Target, ribosomal RNA small subunit methyltransferase G from Helicobacter: MKKLEKYIEILEKWNKIHSLSGAKNKKSIQENIEDSLKPLEFEELKWKEQRLILDVGSGNGFPAIPLAIALEVPFILCEPNAKKAAFLHHLKIELELNNVEVVRSKVQDLNLACKPSLITSRALLGTLDLISLCKGVKEATTSFLFFKGSKVKEELEGLKKYKIYNHHYRNYLFIQGESLCNG

Starting design, a 71-residue minibinder: NKDKKLLERLTKKFIKNVKEAAPYVLKYHIERAKEKGKVDEKEIQRKMDVFYRTALRDFLKINKELIKKVL

Structure prediction before any mutation:
């Protein structure tokens, strides 16, 4: 919990100094943290069994930073914007997040030795577009967790194994990867 | 060799990315030091050294398998 309080402080100060977009006050930052942590309640994601979580378009650190504080699993945060990536690097150091690695890159340009078991994103791209951009980093068993708005049901065409969790105005779209033992 | 060319390209991009990120991190540390009423250049340099070292370590870790192929 102290790391989350420090995250709020750093984000507020960084926003003041660099005019970083997004949540600008403590209340809004707290709401984004709560939104980021809500999926920890979804048992189907089996969070502690994840081998590597790749967060796409990490921005100000939502959802990846709150999740990485709460979990011991490895995270890679992929962010192409210079200012946002600098912030994420700074956060990793200040919060002592040894399970976090930050890469300034577009996800389609990323070359990973180990493929992620779960890809998270709050990016404002359509579901199929996001999955397509991830084709070089995912494998067949990779699952996805996308933070969506009210129009999530318009993005489900072609998806076979998915579940939508609703909380307030957020829809958390879980897309399950293939099992290792396909019958 | 394709792997060597890829590693060279990624390394050049990494260096450029660190150069672009460093001013943001430096400005943050200077402004926080001013808030404390004391700008200690050695302390700021130490924080920037940690930033550079951590960025390099992450780059090497992420690209570990490509580096092995080139060596």

The site spanned helical target residues (K13, W14, I17, H18, A82, K83, A85, A86, H89, H90, K92 and I93), strand residues (I76 and V100 to R104) and a loop (N111 to A113). Helix 1 of the binder ran from target R104 across A86 to the patch around W14. Helix 2 extended from target H89 and I93, past K92 and E101, to A113. All structures and binding effects described here were computed, not measured. Each variant was built on the best design so far, called the working design, and compared with it.

## Variant 1: F51L

In the computational screen, F51L was predicted to leave binding about unchanged. On helix 2, the phenylalanine had rested against target H89 and I93, whereas leucine reached only I93. The ring's contact with the histidine therefore appeared dispensable, and the starting design was retained.

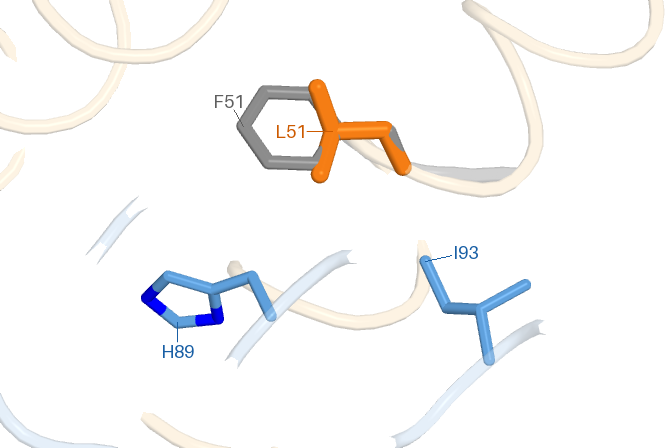
F51L beside target H89 and I93, with the old side chain in gray, the new one in orange and target residues in blue. Only one of the repeated predictions is pictured each time, with dashes for its possible hydrogen bonds; the discussion ignores those that don't recur across predictions.

## Variant 2: K27A and F51V

According to the prediction, the K27A/F51V variant bound the target less well than the working design. The long lysine on helix 1 had lain against target I17 and H18, but alanine only grazed H18. Valine at 51 kept target I93 and lost H89, as leucine had. This resemblance pointed to K27A as the likelier cause, although valine is smaller than leucine and may have contributed. Neither substitution was kept.

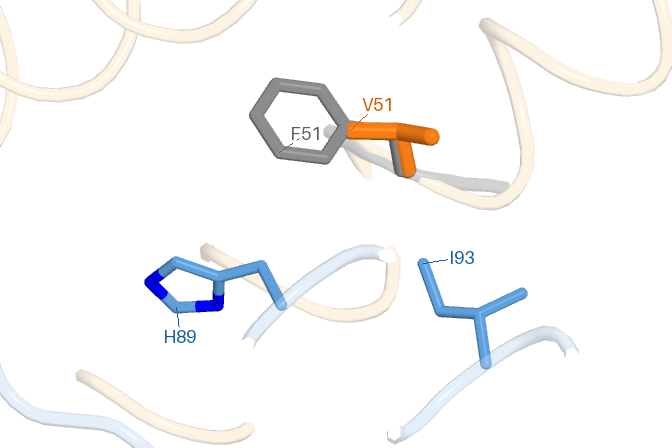
F51V shown with target H89 and I93.

## Variant 3: R46K

With R46K in place, predicted binding stayed roughly level. Neither side chain at this helix 2 position made a lasting contact with the target, and the exchange preserved the positive charge. The working design kept R46.

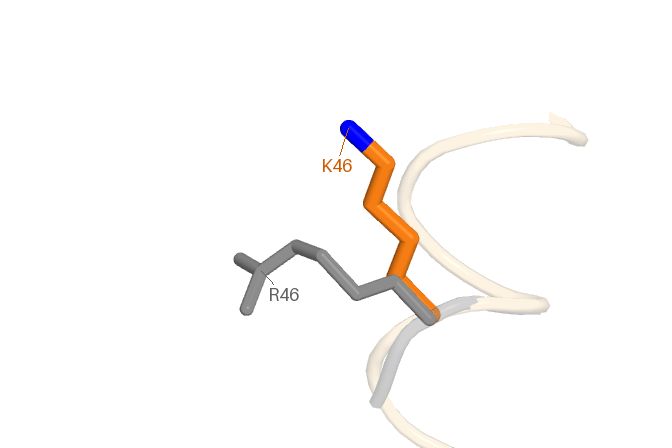
R46K, with no target residue near enough to be drawn.

## Variant 4: R32M and R57L

R32M and R57L together likely made the design a tighter binder. On helix 1, methionine gave up the arginine's salt bridge to target E9 but remained against target K13. Position 57, on helix 2, had no stable target contact before or after. Elsewhere, binder D58 gained a hydrogen bond to the backbone of target V102, and binder E35 stopped packing against target K13.

Methionine may have suited the hydrocarbon stem of K13 without bringing a positive charge near it, and leucine may have steadied helix 2, but the effects could not be separated. Both substitutions entered the working design.

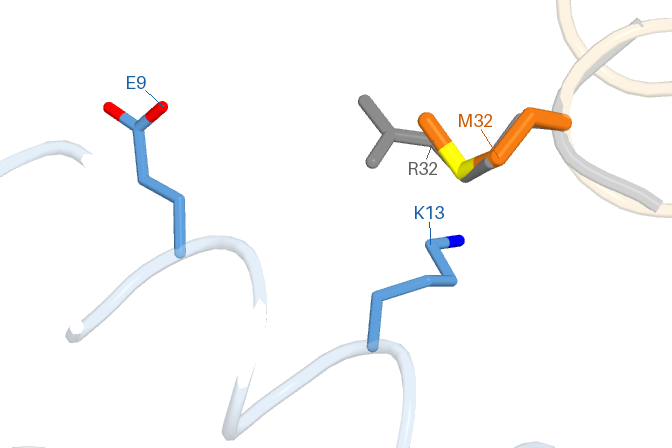
R32M shown with target E9 and K13.

## Variant 5: Y28L

When introduced into this binder, Y28L was predicted to impair binding severely. The helix 1 tyrosine had spanned target K13, W14, I17 and H90, while leucine retained only W14 and H90. Binder Y24 also lost its packing with target W14 and H18 and its backbone hydrogen bond to H18.

New contacts did not compensate: binder V25 met target A86, and binder K13 and K47 formed salt bridges with target D109 and E94, respectively. The broad aromatic ring probably both covered this patch and helped seat the neighboring helical turn. Y28 was retained.

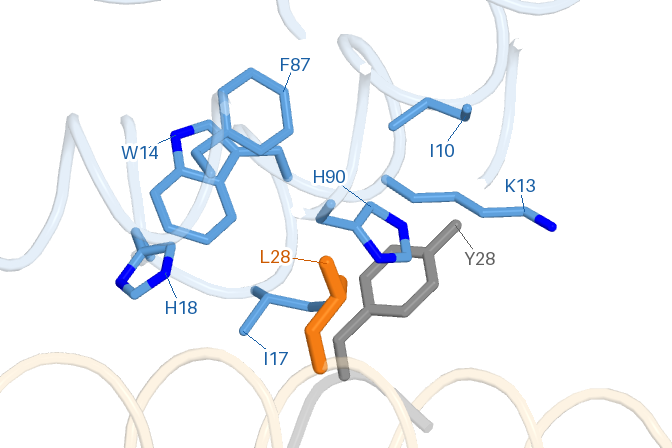
Y28L among target residues including K13, W14, I17, H18 and H90.

## Variant 6: N17T and E35Y

The screen predicted that N17T with E35Y would weaken binding greatly. On helix 1, threonine still touched and hydrogen-bonded to target R104, as asparagine had. Tyrosine at 35 lost the salt bridge to target K13 and scarcely reached that residue. Binder Y24 also parted from target A86, and binder Y28 from target K13.

The lost charge pair or a poor fit of the β-branched threonine in the helix could have contributed, but neither substitution was tested alone. Both were discarded.

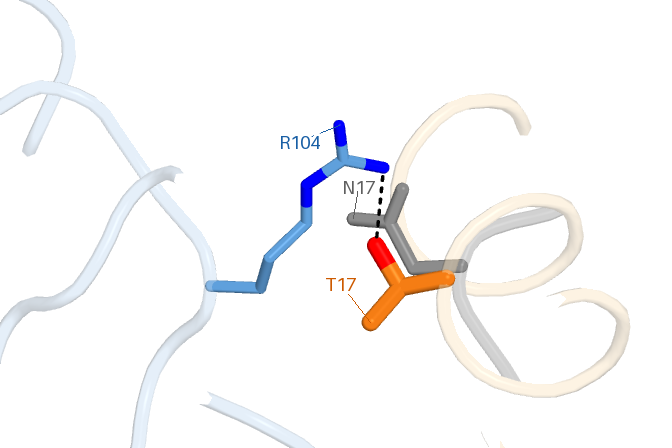
N17T shown with target R104.

## Variant 7: E20Q

The E20Q variant was predicted to bind less well than the working design. The helix 1 glutamate had formed a salt bridge with target R104, which glutamine reduced to a hydrogen bond. Because the two side chains are nearly the same size, the result suggested that the negative charge itself mattered opposite this arginine. E20 was retained.

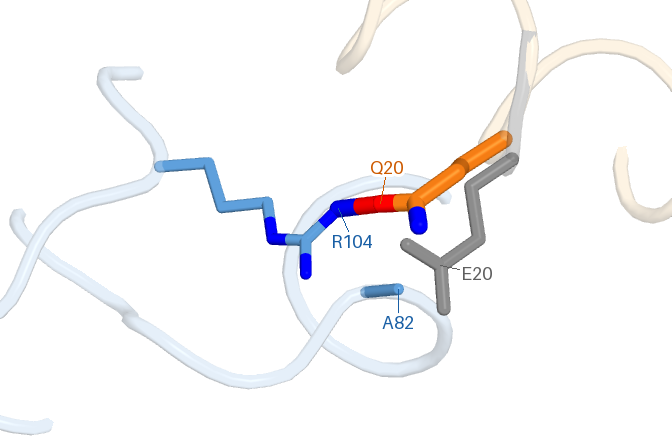
E20Q shown with target A82 and R104.

## Variant 8: V25L

With V25L in place, predicted binding rose. The short valine on helix 1 had only brushed target W14, A86 and H90, whereas leucine settled against the rings of W14 and H90. Binder Y24 gained contact with target A82, although binder F51 lost target I93. The longer nonpolar side chain probably filled space that valine had left open. V25L was carried forward.

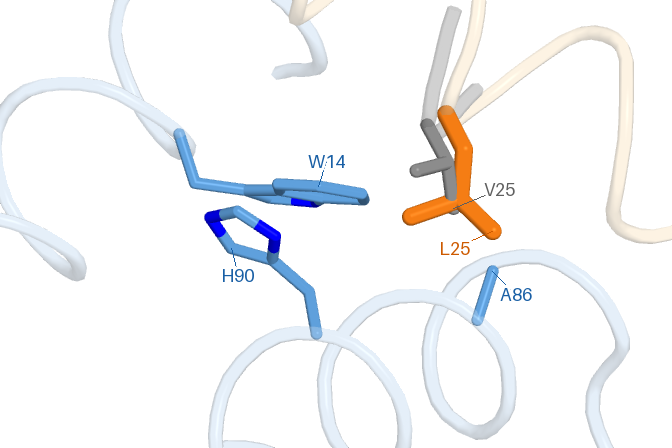
V25L shown with target W14, A86 and H90.

## Variant 9: K27Y and T54W

K27Y and T54W together likely made the design a looser binder. Both aromatic residues kept their predecessors' partners: target I17 and H18 for position 27 on helix 1, and target K92 and I93 for position 54 on helix 2. Binder M32 gained target I17 and binder K61 formed a salt bridge with target E101, while binder Y24 lost target A86 and binder E35 lost its salt bridge to target K13.

The added bulk thus found no new partners, though these mixed changes did not clearly explain the result. The pair was not kept.

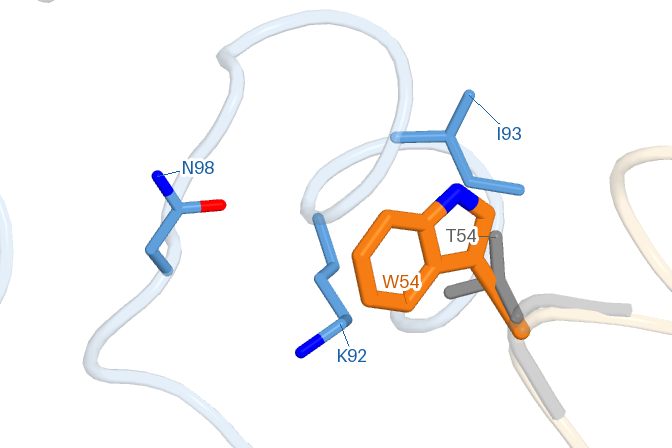
T54W shown with target K92, I93 and N98.

## Variant 10: T54N

Introduced on its own, T54N had little predicted effect on binding. Asparagine stayed against target I93 but lost the threonine's contact with target K92. The position apparently tolerated another small polar residue, and the working design kept T54.

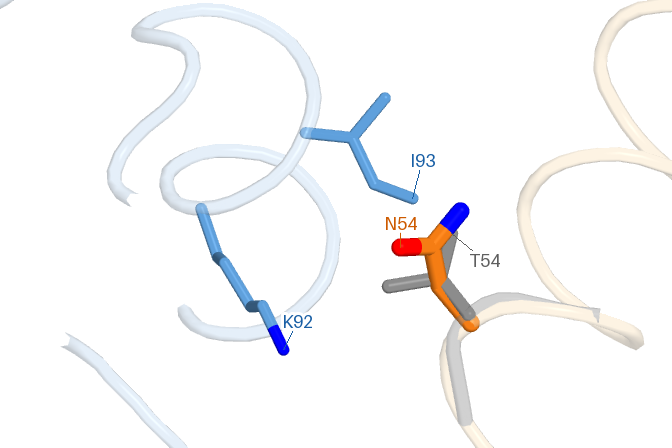
T54N shown with target K92 and I93.

## Variant 11: L25M

In the screen, L25M was predicted to weaken binding. Methionine kept target W14 and H90 and added A86. Binder Y28 also gained a hydrogen bond to target H90, and binder I62 reached target I76. However, binder Y24 lost target W14 and A86, and the salt bridge from binder E35 to target K13 disappeared.

Together with the valine result, this suggested that shape mattered as well as reach, with branched leucine fitting better than either a shorter or a more flexible side chain. L25 was retained.

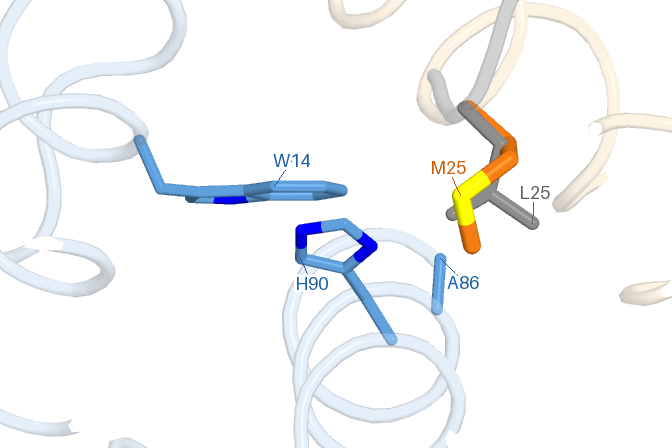
L25M shown with target W14, A86 and H90.

## Variant 12: Y28K and M32W

According to the prediction, the Y28K/M32W variant bound far less well than the working design. Lysine at 28 touched target W14 and hydrogen-bonded to its backbone, but lost target K13, I17 and H90. Tryptophan at 32 lay against target K13, as methionine had. Binder Y24 lost target A82 and H18, including the backbone hydrogen bond.

As with Y28L, removal of the ring coincided with disruption at Y24. This implicated position 28, although a cost from M32W could not be excluded. Both substitutions were discarded.

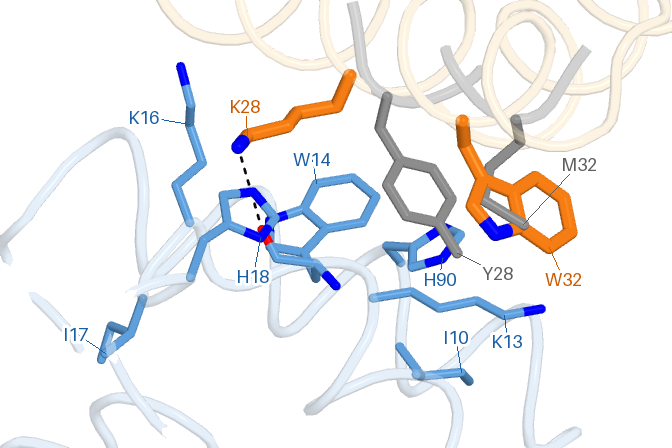
Y28K and M32W among target residues including K13, W14, I17, H18 and H90.

## Variant 13: D58Y and I62Y

With D58Y and I62Y in place, predicted binding fell sharply. On helix 2, the aspartate had supplied a salt bridge to target K92 and a hydrogen bond to the backbone of target V102. Tyrosine made neither, resting instead against target E101 and V103. The isoleucine at 62 had itself packed with E101 and V103, but its replacement only skimmed target I76, E101 and L112.

Binder T54, K61 and E65 also lost contact with target I93, E101 and A113, respectively. The large rings may have pushed helix 2 off the strand, with the share of each unknown. Neither was kept.

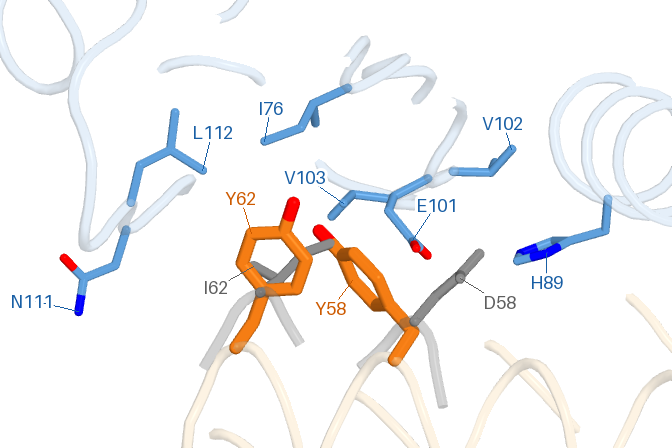
D58Y and I62Y among target residues including I76, E101, V102, V103 and L112.

## Variant 14: A21M

A21M likely made the design a tighter binder. The helix 1 alanine had touched only target A86, whereas methionine extended across A82, A85, A86, H89 and R104. Binder E20 also gained packing with target R104. Binder Y24 lost target A86, and binder E35 lost its salt bridge to target K13, so neither contact appeared essential.

The small target alanines probably left a hollow that a long, flexible, nonpolar side chain could fill. A21M joined the working design.

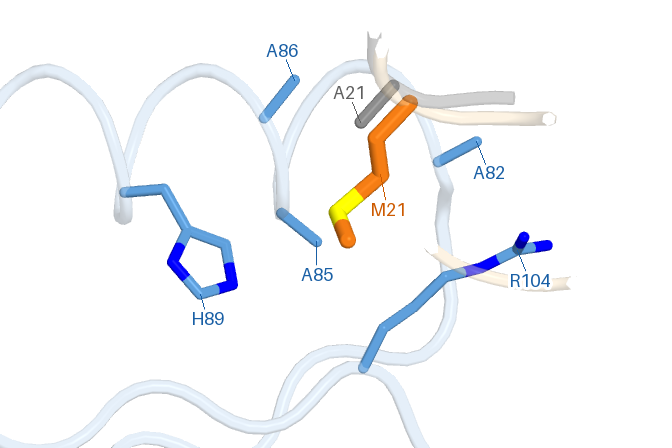
A21M shown with target A82, A85, A86, H89 and R104.

## Variant 15: L6S

When introduced into this binder, L6S had no clear effect on predicted binding. The leucine, early in helix 1, had made only marginal contact with target N111, and serine made no persistent contact. This peripheral position seemed to contribute little, and L6 was retained.

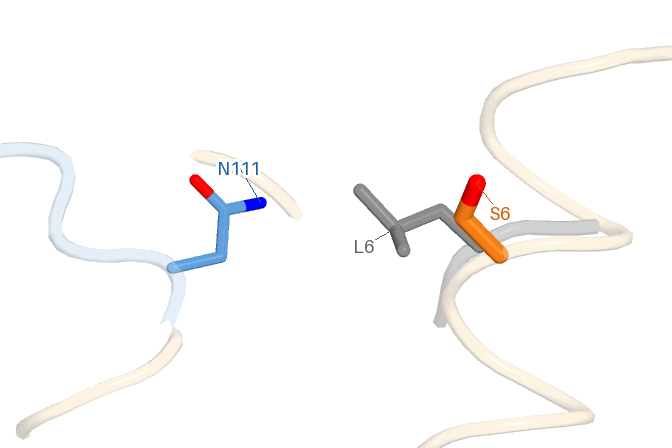
L6S shown with target N111.

## Variant 16: A55Q and E65M

The combination of A55Q and E65M was predicted to weaken binding greatly. On helix 2, glutamine pressed against and hydrogen-bonded to target H89, which alanine had hardly reached. Methionine at 65 lost the glutamate's contact with target A113. Between them, binder D58 lost its packing and salt bridge with target K92 and its hydrogen bond to the target V102 backbone.

The new bond to H89 may have come at the expense of the D58 interactions, though either substitution could have been responsible. Both were discarded.

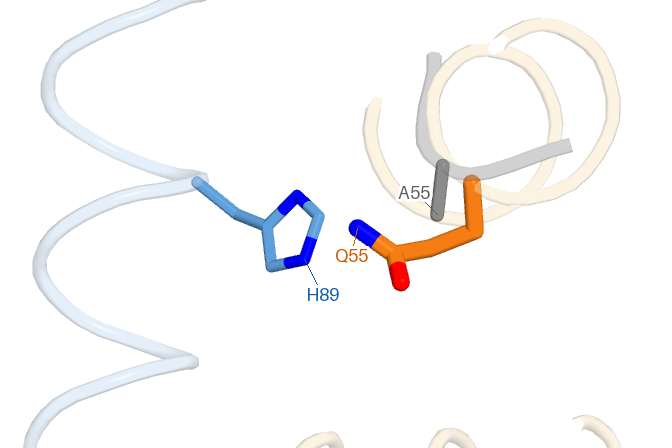
A55Q shown with target H89.

## Variant 17: L6I and E65D

The L6I/E65D variant was predicted to bind much as the working design did. Isoleucine at 6 lost the faint contact with target N111, as serine had. Aspartate at 65 preserved the negative charge and the contact with target A113, and binder I62 gained target I76. These conservative changes at the margins appeared tolerated but were not adopted.

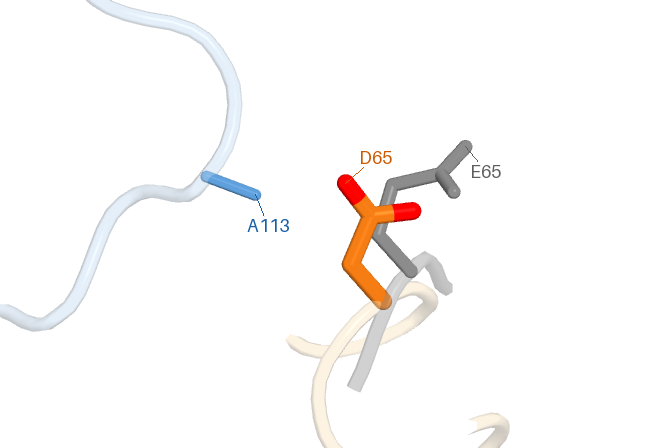
E65D shown with target A113.

## Variant 18: E31D

With E31D in place, predicted binding stayed about level. The shorter acid on helix 1 still lay against target I17, suggesting that the glutamate's full length was unnecessary. Binder M32 gained target I17 and binder I62 gained target I76, without evident benefit. E31 was retained.

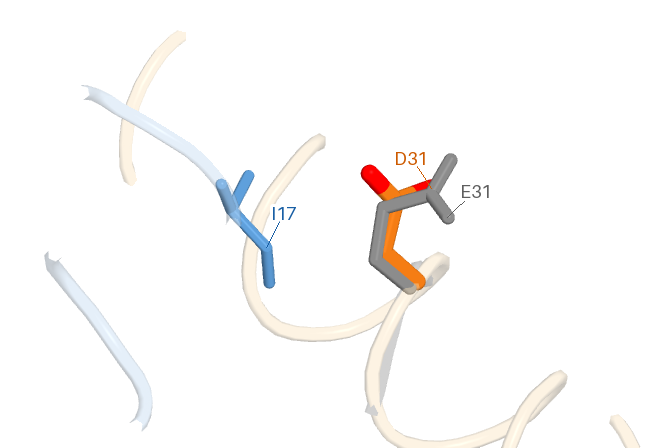
E31D shown with target I17.

## Final design and target preferences

The best design was variant 14, which carried A21M, V25L, R32M and R57L. It was predicted to bind far better than the starting design, and its interface was modelled with confidence.

Final sequence: NKDKKLLERLTKKFIKNVKEMAPYLLKYHIEMAKEKGKVDEKEIQRKMDVFYRTALLDFLKINKELIKKVL

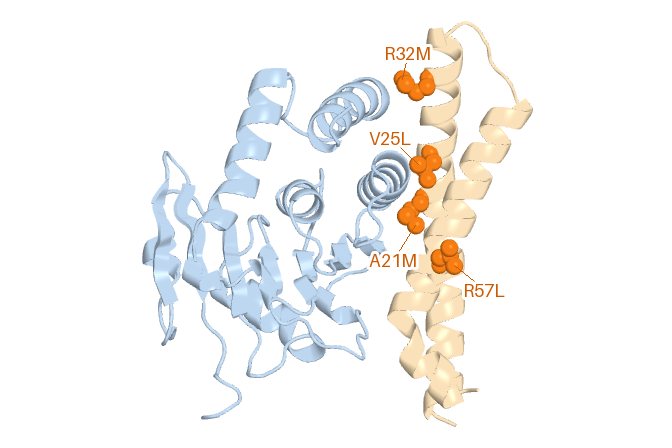
The final complex, with the target in pale blue, the binder in pale orange and side chains that differ from the start as orange spheres.

The predictions favored well-fitted nonpolar and aromatic side chains along binder helix 1: methionine at 21 over target A82, A85 and A86, leucine at 25 against target W14 and H90, and tyrosine at 28 across target K13, W14, I17 and H90. Binder Y24, never substituted, lost its hold on target H18 whenever Y28 was replaced. Methionine at 32 and leucine at 57 were favored as a pair.

Around this core, the predictions favored a negative charge at binder position 20 opposite target R104. Evidence from paired substitutions also supported keeping binder N17 against that arginine, K27 along target I17 and H18, D58 between target K92 and the V102 backbone, and I62 against target V103. Binder positions 6, 31, 46, 51, 54 and 65 tolerated modest changes without predicted gain.

The predictions argued against removing the ring at 28, neutralizing E20, or using valine or methionine at 25. They also disfavored the paired substitutions that put larger side chains at 54, 55, 58 or 62, where helix 2 appeared to suit compact residues that left the D58 interactions intact.